User: The target is pyrimidine/purine nucleoside phosphorylase from Rhodopirellula baltica.

Target sequence: MQVNEYFDGNVTSIAFENGEGRATSGVMLVGDYEFGTSEKELMKIVSGKLEAKLPGEPGFRAYPAGSEFRIDANQKFQVRVIEPTAYLCFYS

Starting antibody Fv: VH: QVQLVQSGAEVKKPGASVKVSCKASGYTLTDSYTNWVRQAPGQGLEWMGEIYDDFGYTYYDEKFQGRVTMTRDTSISTAYMELSRLRSDDTAVYYCARAILEEDYSLAYWGQGTTVTVSS VL: DIQMTQSPSFLSASVGDRVTITCRASQSVSSYLAWYQQKPEKAPKRLIYKASTLQSGVPSRFSGSGSGTEFTLTISSLQPEDFATYYCQQGYVVLLTFGQGTKLEIK

Reply: Every structure and outcome here is computed rather than measured, with each effect drawn from a comparison of modelled interfaces.

User: With each chain numbered sequentially, what does heavy A99N in CDR-H3 do?

Reply: Predicted binding stays just as poor. Asparagine puts a polar amide in place of a methyl group, but the antibody has no reliable placement on the target with either residue, so there are no contacts to compare. The starting design remains the template.

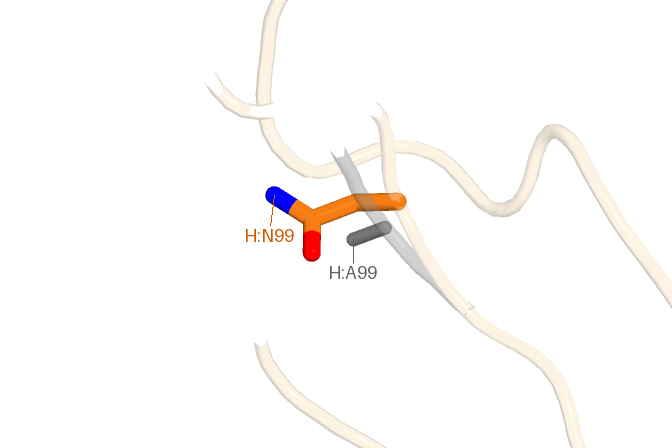
Heavy A99N, with the old binder overlaid on the new pose, the old side chain in gray and the new in orange; target residues, blue in close-ups, are too distant to appear here. These views use one predicted model apiece and draw its polar contacts as dashes; the discussion ignores those that don't recur across predictions.

User: What about light V94E in CDR-L3?

Reply: This candidate is predicted to bind about as well as the template. Trading a small hydrophobic side chain for an acidic one leaves the binding arrangement uncertain, and the change is dropped.

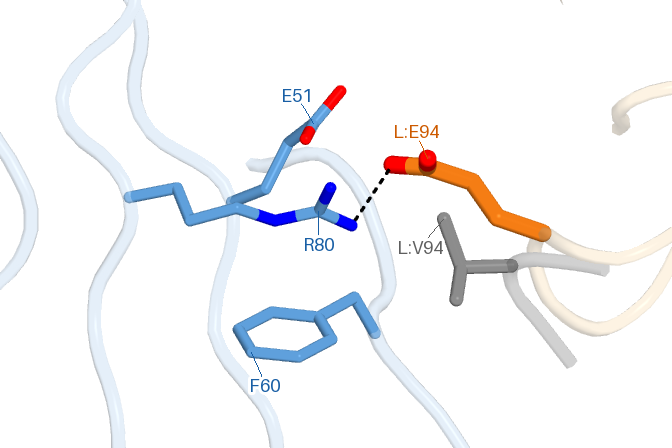
Light V94E, with the old binder overlaid on the new pose and target E51, F60 and R80 drawn.

User: And light Y92E+V93S, in the same loop?

Reply: There is no predicted improvement. An aromatic ring and a branched hydrocarbon give way to an acid and a small hydroxyl, yet the more polar loop finds no convincing site either. Neither change is kept.

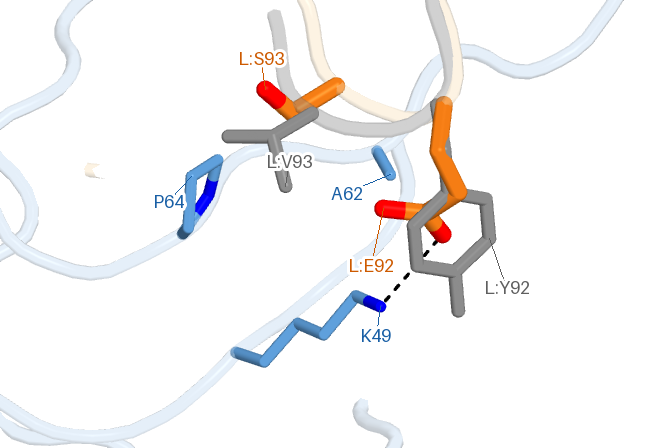
Light Y92E+V93S, with the old binder overlaid on the new pose, beside target K49, A62 and P64.

User: How does heavy L101N in CDR-H3 fare?

Reply: It is predicted to bind as poorly as the template. Asparagine is close to leucine in size and much more polar, but neither version gives contacts that can be trusted. Leucine stays.

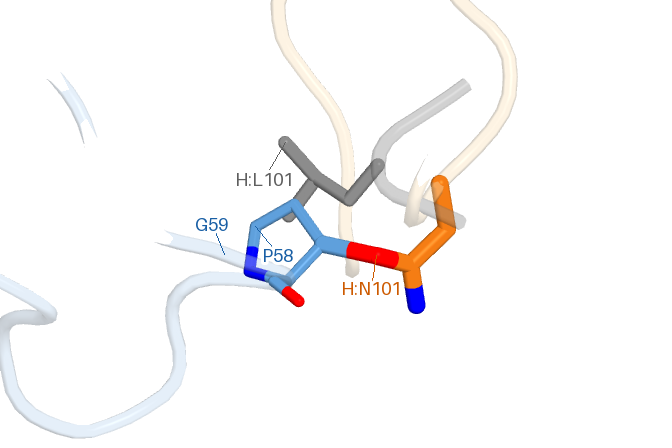
Heavy L101N, with the old binder overlaid on the new pose, near target P58 and G59.

User: What happens with heavy Y57F in CDR-H2?

Reply: The prediction is equally poor. The ring stays and its hydroxyl goes, and where the antibody sits remains unresolved. The template is still the starting design.

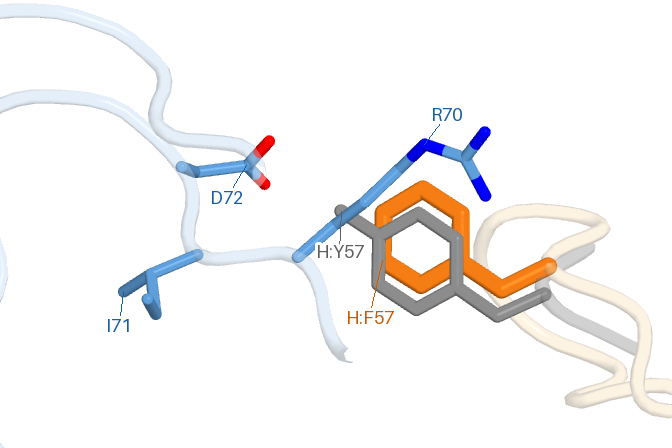
Heavy Y57F with target R70, I71 and D72.

User: What happens with light Y92F in CDR-L3?

Reply: This candidate is predicted to bind more tightly and becomes the template. Where there was no dependable placement, light F92 now rests against target E51, F60, R61 and A62, and its backbone hydrogen bonds to the backbone of target A62.

The only difference is the missing hydroxyl. A reasonable inference is that this patch suits a ring without a polar tip, since even charged residues such as glutamate and arginine offer hydrocarbon stems to lean on.

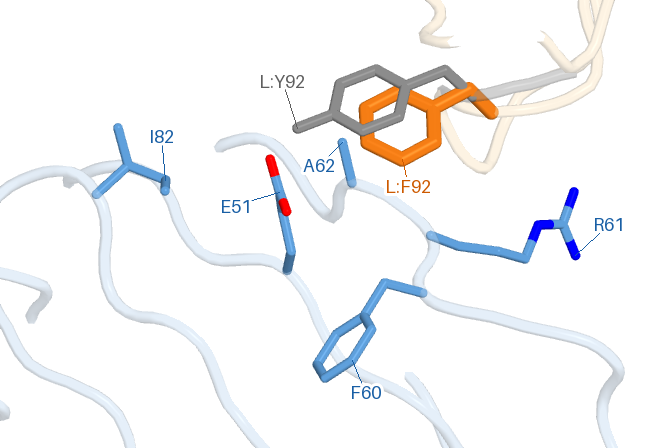
Light Y92F among target E51, F60, R61, A62 and I82.

User: On that template, what does light V94L do?

Reply: It brings a large predicted loss. In the template, light V94 touches target R61 and Y63 and shares a main-chain hydrogen bond with target A62. With leucine, the antibody no longer has a well-defined position.

Both residues are hydrophobic, so shape is the likelier cause. Valine branches next to the backbone and favors an extended conformation, which may help the loop pair with the target strand, while the longer leucine may not fit. Valine is retained.

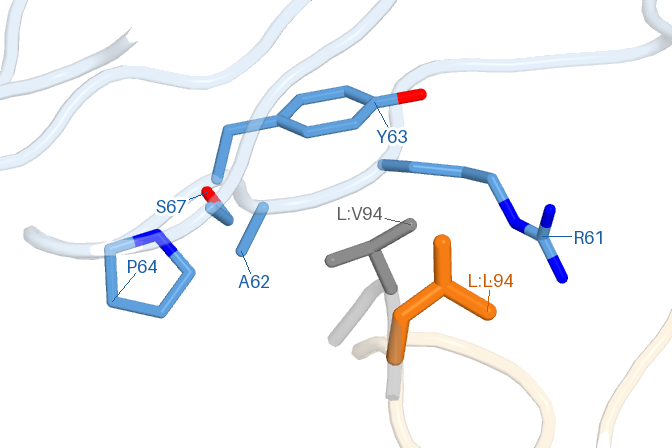
Light V94L beside target R61, A62, Y63, P64 and S67.

User: How about heavy Y52R+Y105W, in CDR-H2 and CDR-H3?

Reply: The pair gives a large predicted gain, and both changes enter the template. Heavy Y52 has no consistent contact with the target, whereas R52 forms a salt bridge with target E57 and a hydrogen bond to the backbone of target P55.

Heavy Y105 hydrogen bonds to target E57 and lies against target E57, P58 and R61. Tryptophan gives up that bond but keeps the packing and extends it to target G59. Nearby, heavy Y33 stops packing against target E57. A positive charge for the acidic residue and a broader ring for the surface plausibly complement this target loop, though this candidate alone cannot divide the credit.

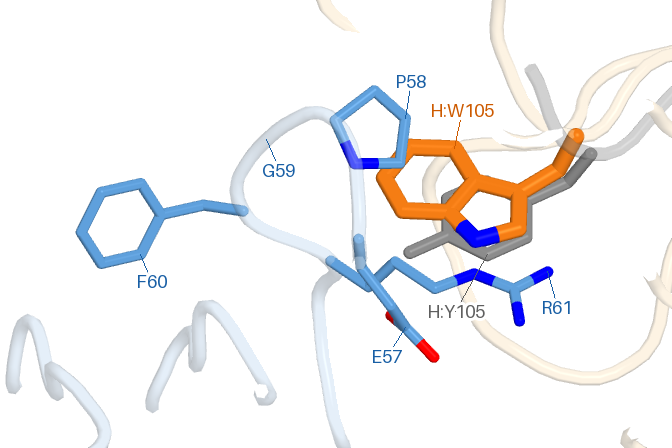
Heavy Y105W against target E57, P58, G59, F60 and R61.

User: What does light V94P do?

Reply: It is predicted to bind far more weakly, so the template keeps valine. Proline still touches target R61 and Y63, but the main-chain hydrogen bond to target A62 disappears, as expected for a residue with no backbone NH.

The effects spread. Heavy E50 loses its salt bridge with target R61, heavy Y57 its hydrogen bond to target D72, and light F92 its contact with target F60. New packing of heavy Y59 against target E68 and heavy L101 against target E57 does not compensate. The backbone pairing probably helps align the whole interface.

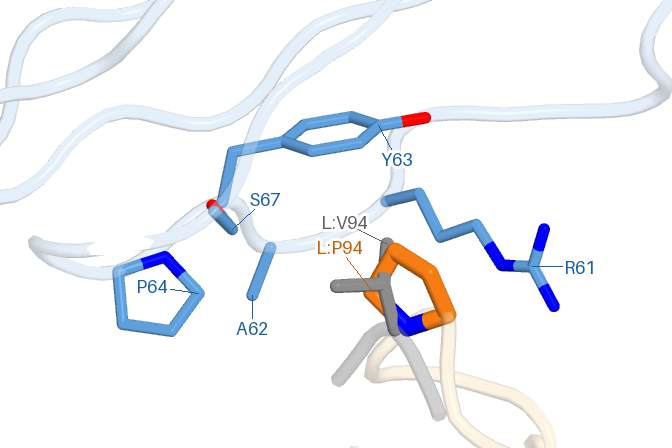
Light V94P with target R61, A62, Y63, P64 and S67.

User: What if heavy W105Y restores the tyrosine while heavy R52 stays?

Reply: That is a predicted loss, and tryptophan remains. Tyrosine hydrogen bonds to target E57 and the backbone of target G59, but no longer packs against that glycine. Heavy L101 also loses contact with target P58, and heavy Y57 its bond to target D72.

Other contacts appear: heavy Y33 meets target E57, heavy Y59 meets target F69, and light Y32 bonds to the backbone of target F60. Added hydrogen bonds therefore need not improve a design. This single change shows that tryptophan itself contributes, probably by covering more of the loop.

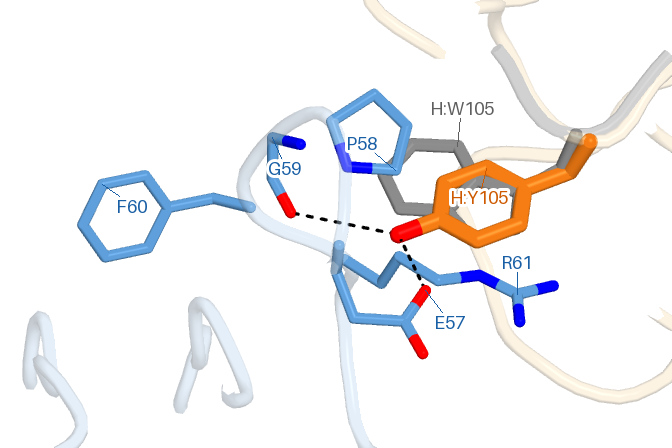
Heavy W105Y beside target E57, P58, G59, F60 and R61.

User: And heavy T58P+W105F?

Reply: This candidate is predicted to bind more weakly and is set aside. Heavy position 58, in CDR-H2, makes no lasting target contact as either threonine or proline. Heavy F105 keeps the packing against target E57, P58 and R61 but lacks tryptophan's contact with target G59.

Heavy Y57 trades its bond to target D72 for bonding and packing with target E68, heavy Y59 bonds to that glutamate's backbone, and heavy L101 leaves target P58. The result fits a preference for the larger ring, although the proline may share the blame.

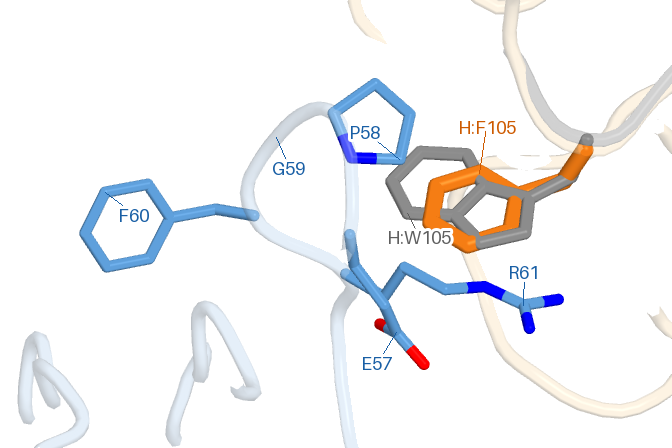
Heavy W105F with target E57, P58, G59, F60 and R61.

User: What comes of heavy F55Q in CDR-H2?

Reply: A slight predicted gain makes this the new template. Phenylalanine simply lies against target D72, while glutamine keeps that contact and adds a hydrogen bond. Heavy Y57 also gains packing against the same aspartate. An amide that can donate a hydrogen bond seems a somewhat better neighbor for a carboxylate than a nonpolar ring.

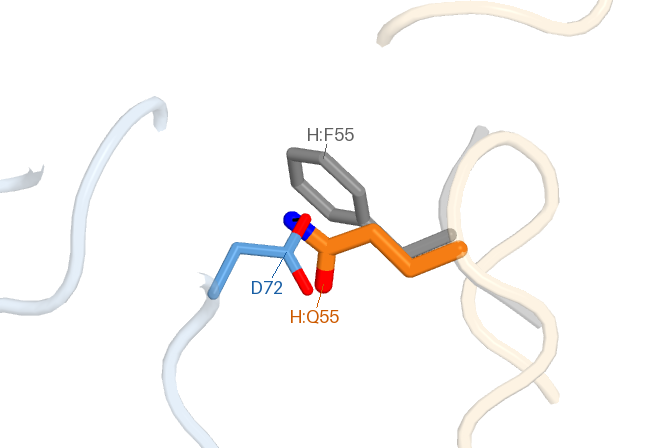
Heavy F55Q next to target D72.

User: How does light G91D+F92W compare?

Reply: Predicted binding is essentially unchanged, and the template stands. Light D91 bonds to target R61 through its backbone, just as glycine does, with no salt bridge from the added acid. Light W92 reproduces phenylalanine's packing against target E51, F60, R61 and A62, along with the main-chain bond to that alanine.

Elsewhere, the backbone of heavy T58 gains a bond to target R70, while heavy E50 loses its salt bridge with target R61 and heavy L101 its contact with target P58. The pair appears tolerated, though opposing effects could be cancelling out.

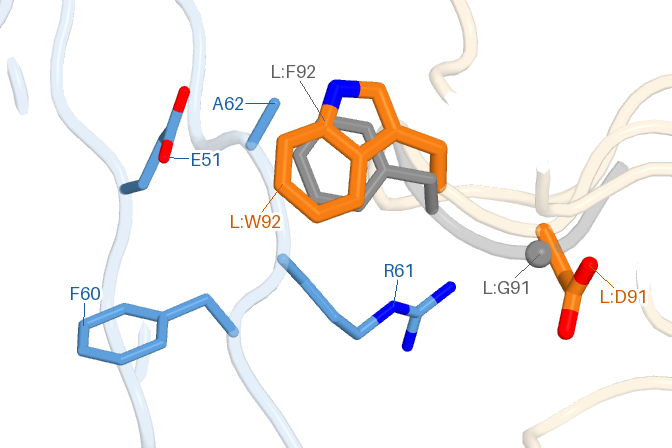
Light G91D+F92W among target E51, F60, R61 and A62.

User: What about heavy W105Y + light F92Y?

Reply: Together they cause a large predicted loss, and neither is adopted. Heavy Y105 again exchanges packing against target G59 for hydrogen bonds to its backbone and to target E57. Light Y92 gains a hydrogen bond to target E51 and keeps its contacts with target E51 and A62, but loses those with target F60 and R61.

Heavy R52 gives up its bond to the backbone of target P55 and comes close to target R61, where the like charges may repel. Heavy L101 also parts from target P58. New bonds from heavy R52 to target Y63 and from light Y32 to the backbone of target F60 do not offset this. The predicted loss exceeds that of heavy W105Y alone on the earlier template, suggesting that the hydroxyl at light 92 adds its own cost.

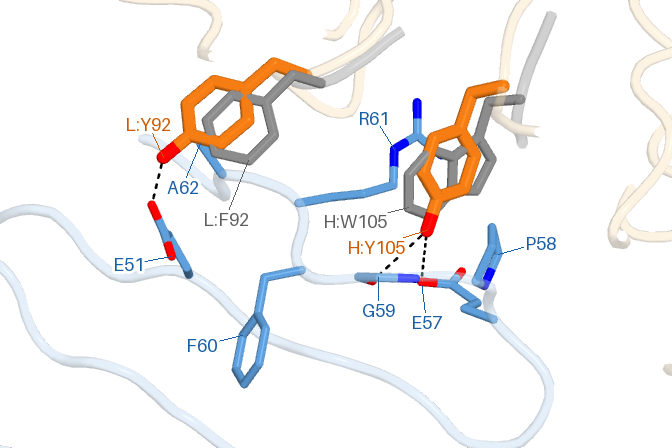
Heavy W105Y + light F92Y with target E51, E57, P58, G59, F60, R61 and A62.

User: Which design is best overall?

Reply: It carries light Y92F and heavy Y52R+F55Q+Y105W. It is predicted to bind far more tightly than the start, with a confidently modelled interface.

Final sequence: VH: QVQLVQSGAEVKKPGASVKVSCKASGYTLTDSYTNWVRQAPGQGLEWMGEIRDDQGYTYYDEKFQGRVTMTRDTSISTAYMELSRLRSDDTAVYYCARAILEEDWSLAYWGQGTTVTVSS VL: DIQMTQSPSFLSASVGDRVTITCRASQSVSSYLAWYQQKPEKAPKRLIYKASTLQSGVPSRFSGSGSGTEFTLTISSLQPEDFATYYCQQGFVVLLTFGQGTKLEIK

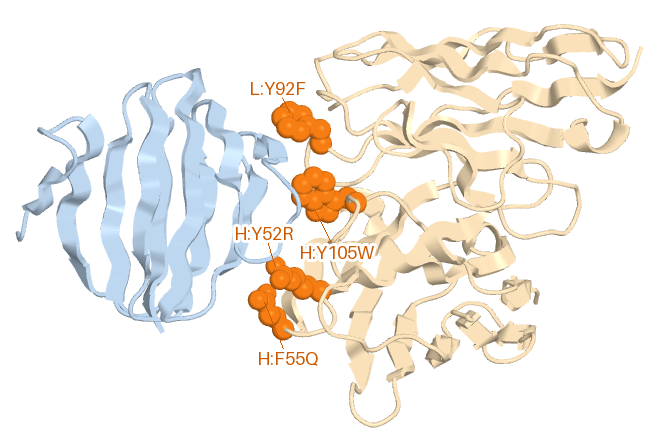
The whole final complex, with the target in pale blue, the binder in pale orange and side chains that differ from the start as orange spheres.

User: So what does this target want from a binder?

Reply: The predictions favor a grip on the loop and strand from target P55 to P64. On the light chain, that means an aromatic ring without a hydroxyl at 92, against target F60 and R61, and valine at 94, with both backbones bonded to target A62. Phenylalanine suits light 92, and tryptophan is tolerated there alongside light G91D.

On the heavy chain, they favor tryptophan at 105 spread over target E57, P58, G59 and R61, accompanied by arginine at 52 facing target E57. Glutamine at heavy 55 adds a little beside target D72. The modelled interface also includes a salt bridge from heavy E50 to target R61 and contacts from heavy Y57 and Y59 around target R70, though their individual worth is unknown.

The predictions argue against leucine or proline at light 94, tyrosine at light 92 and smaller rings at heavy 105. At those two aromatic positions, extra hydrogen bonds appear to be a poor exchange for lost packing.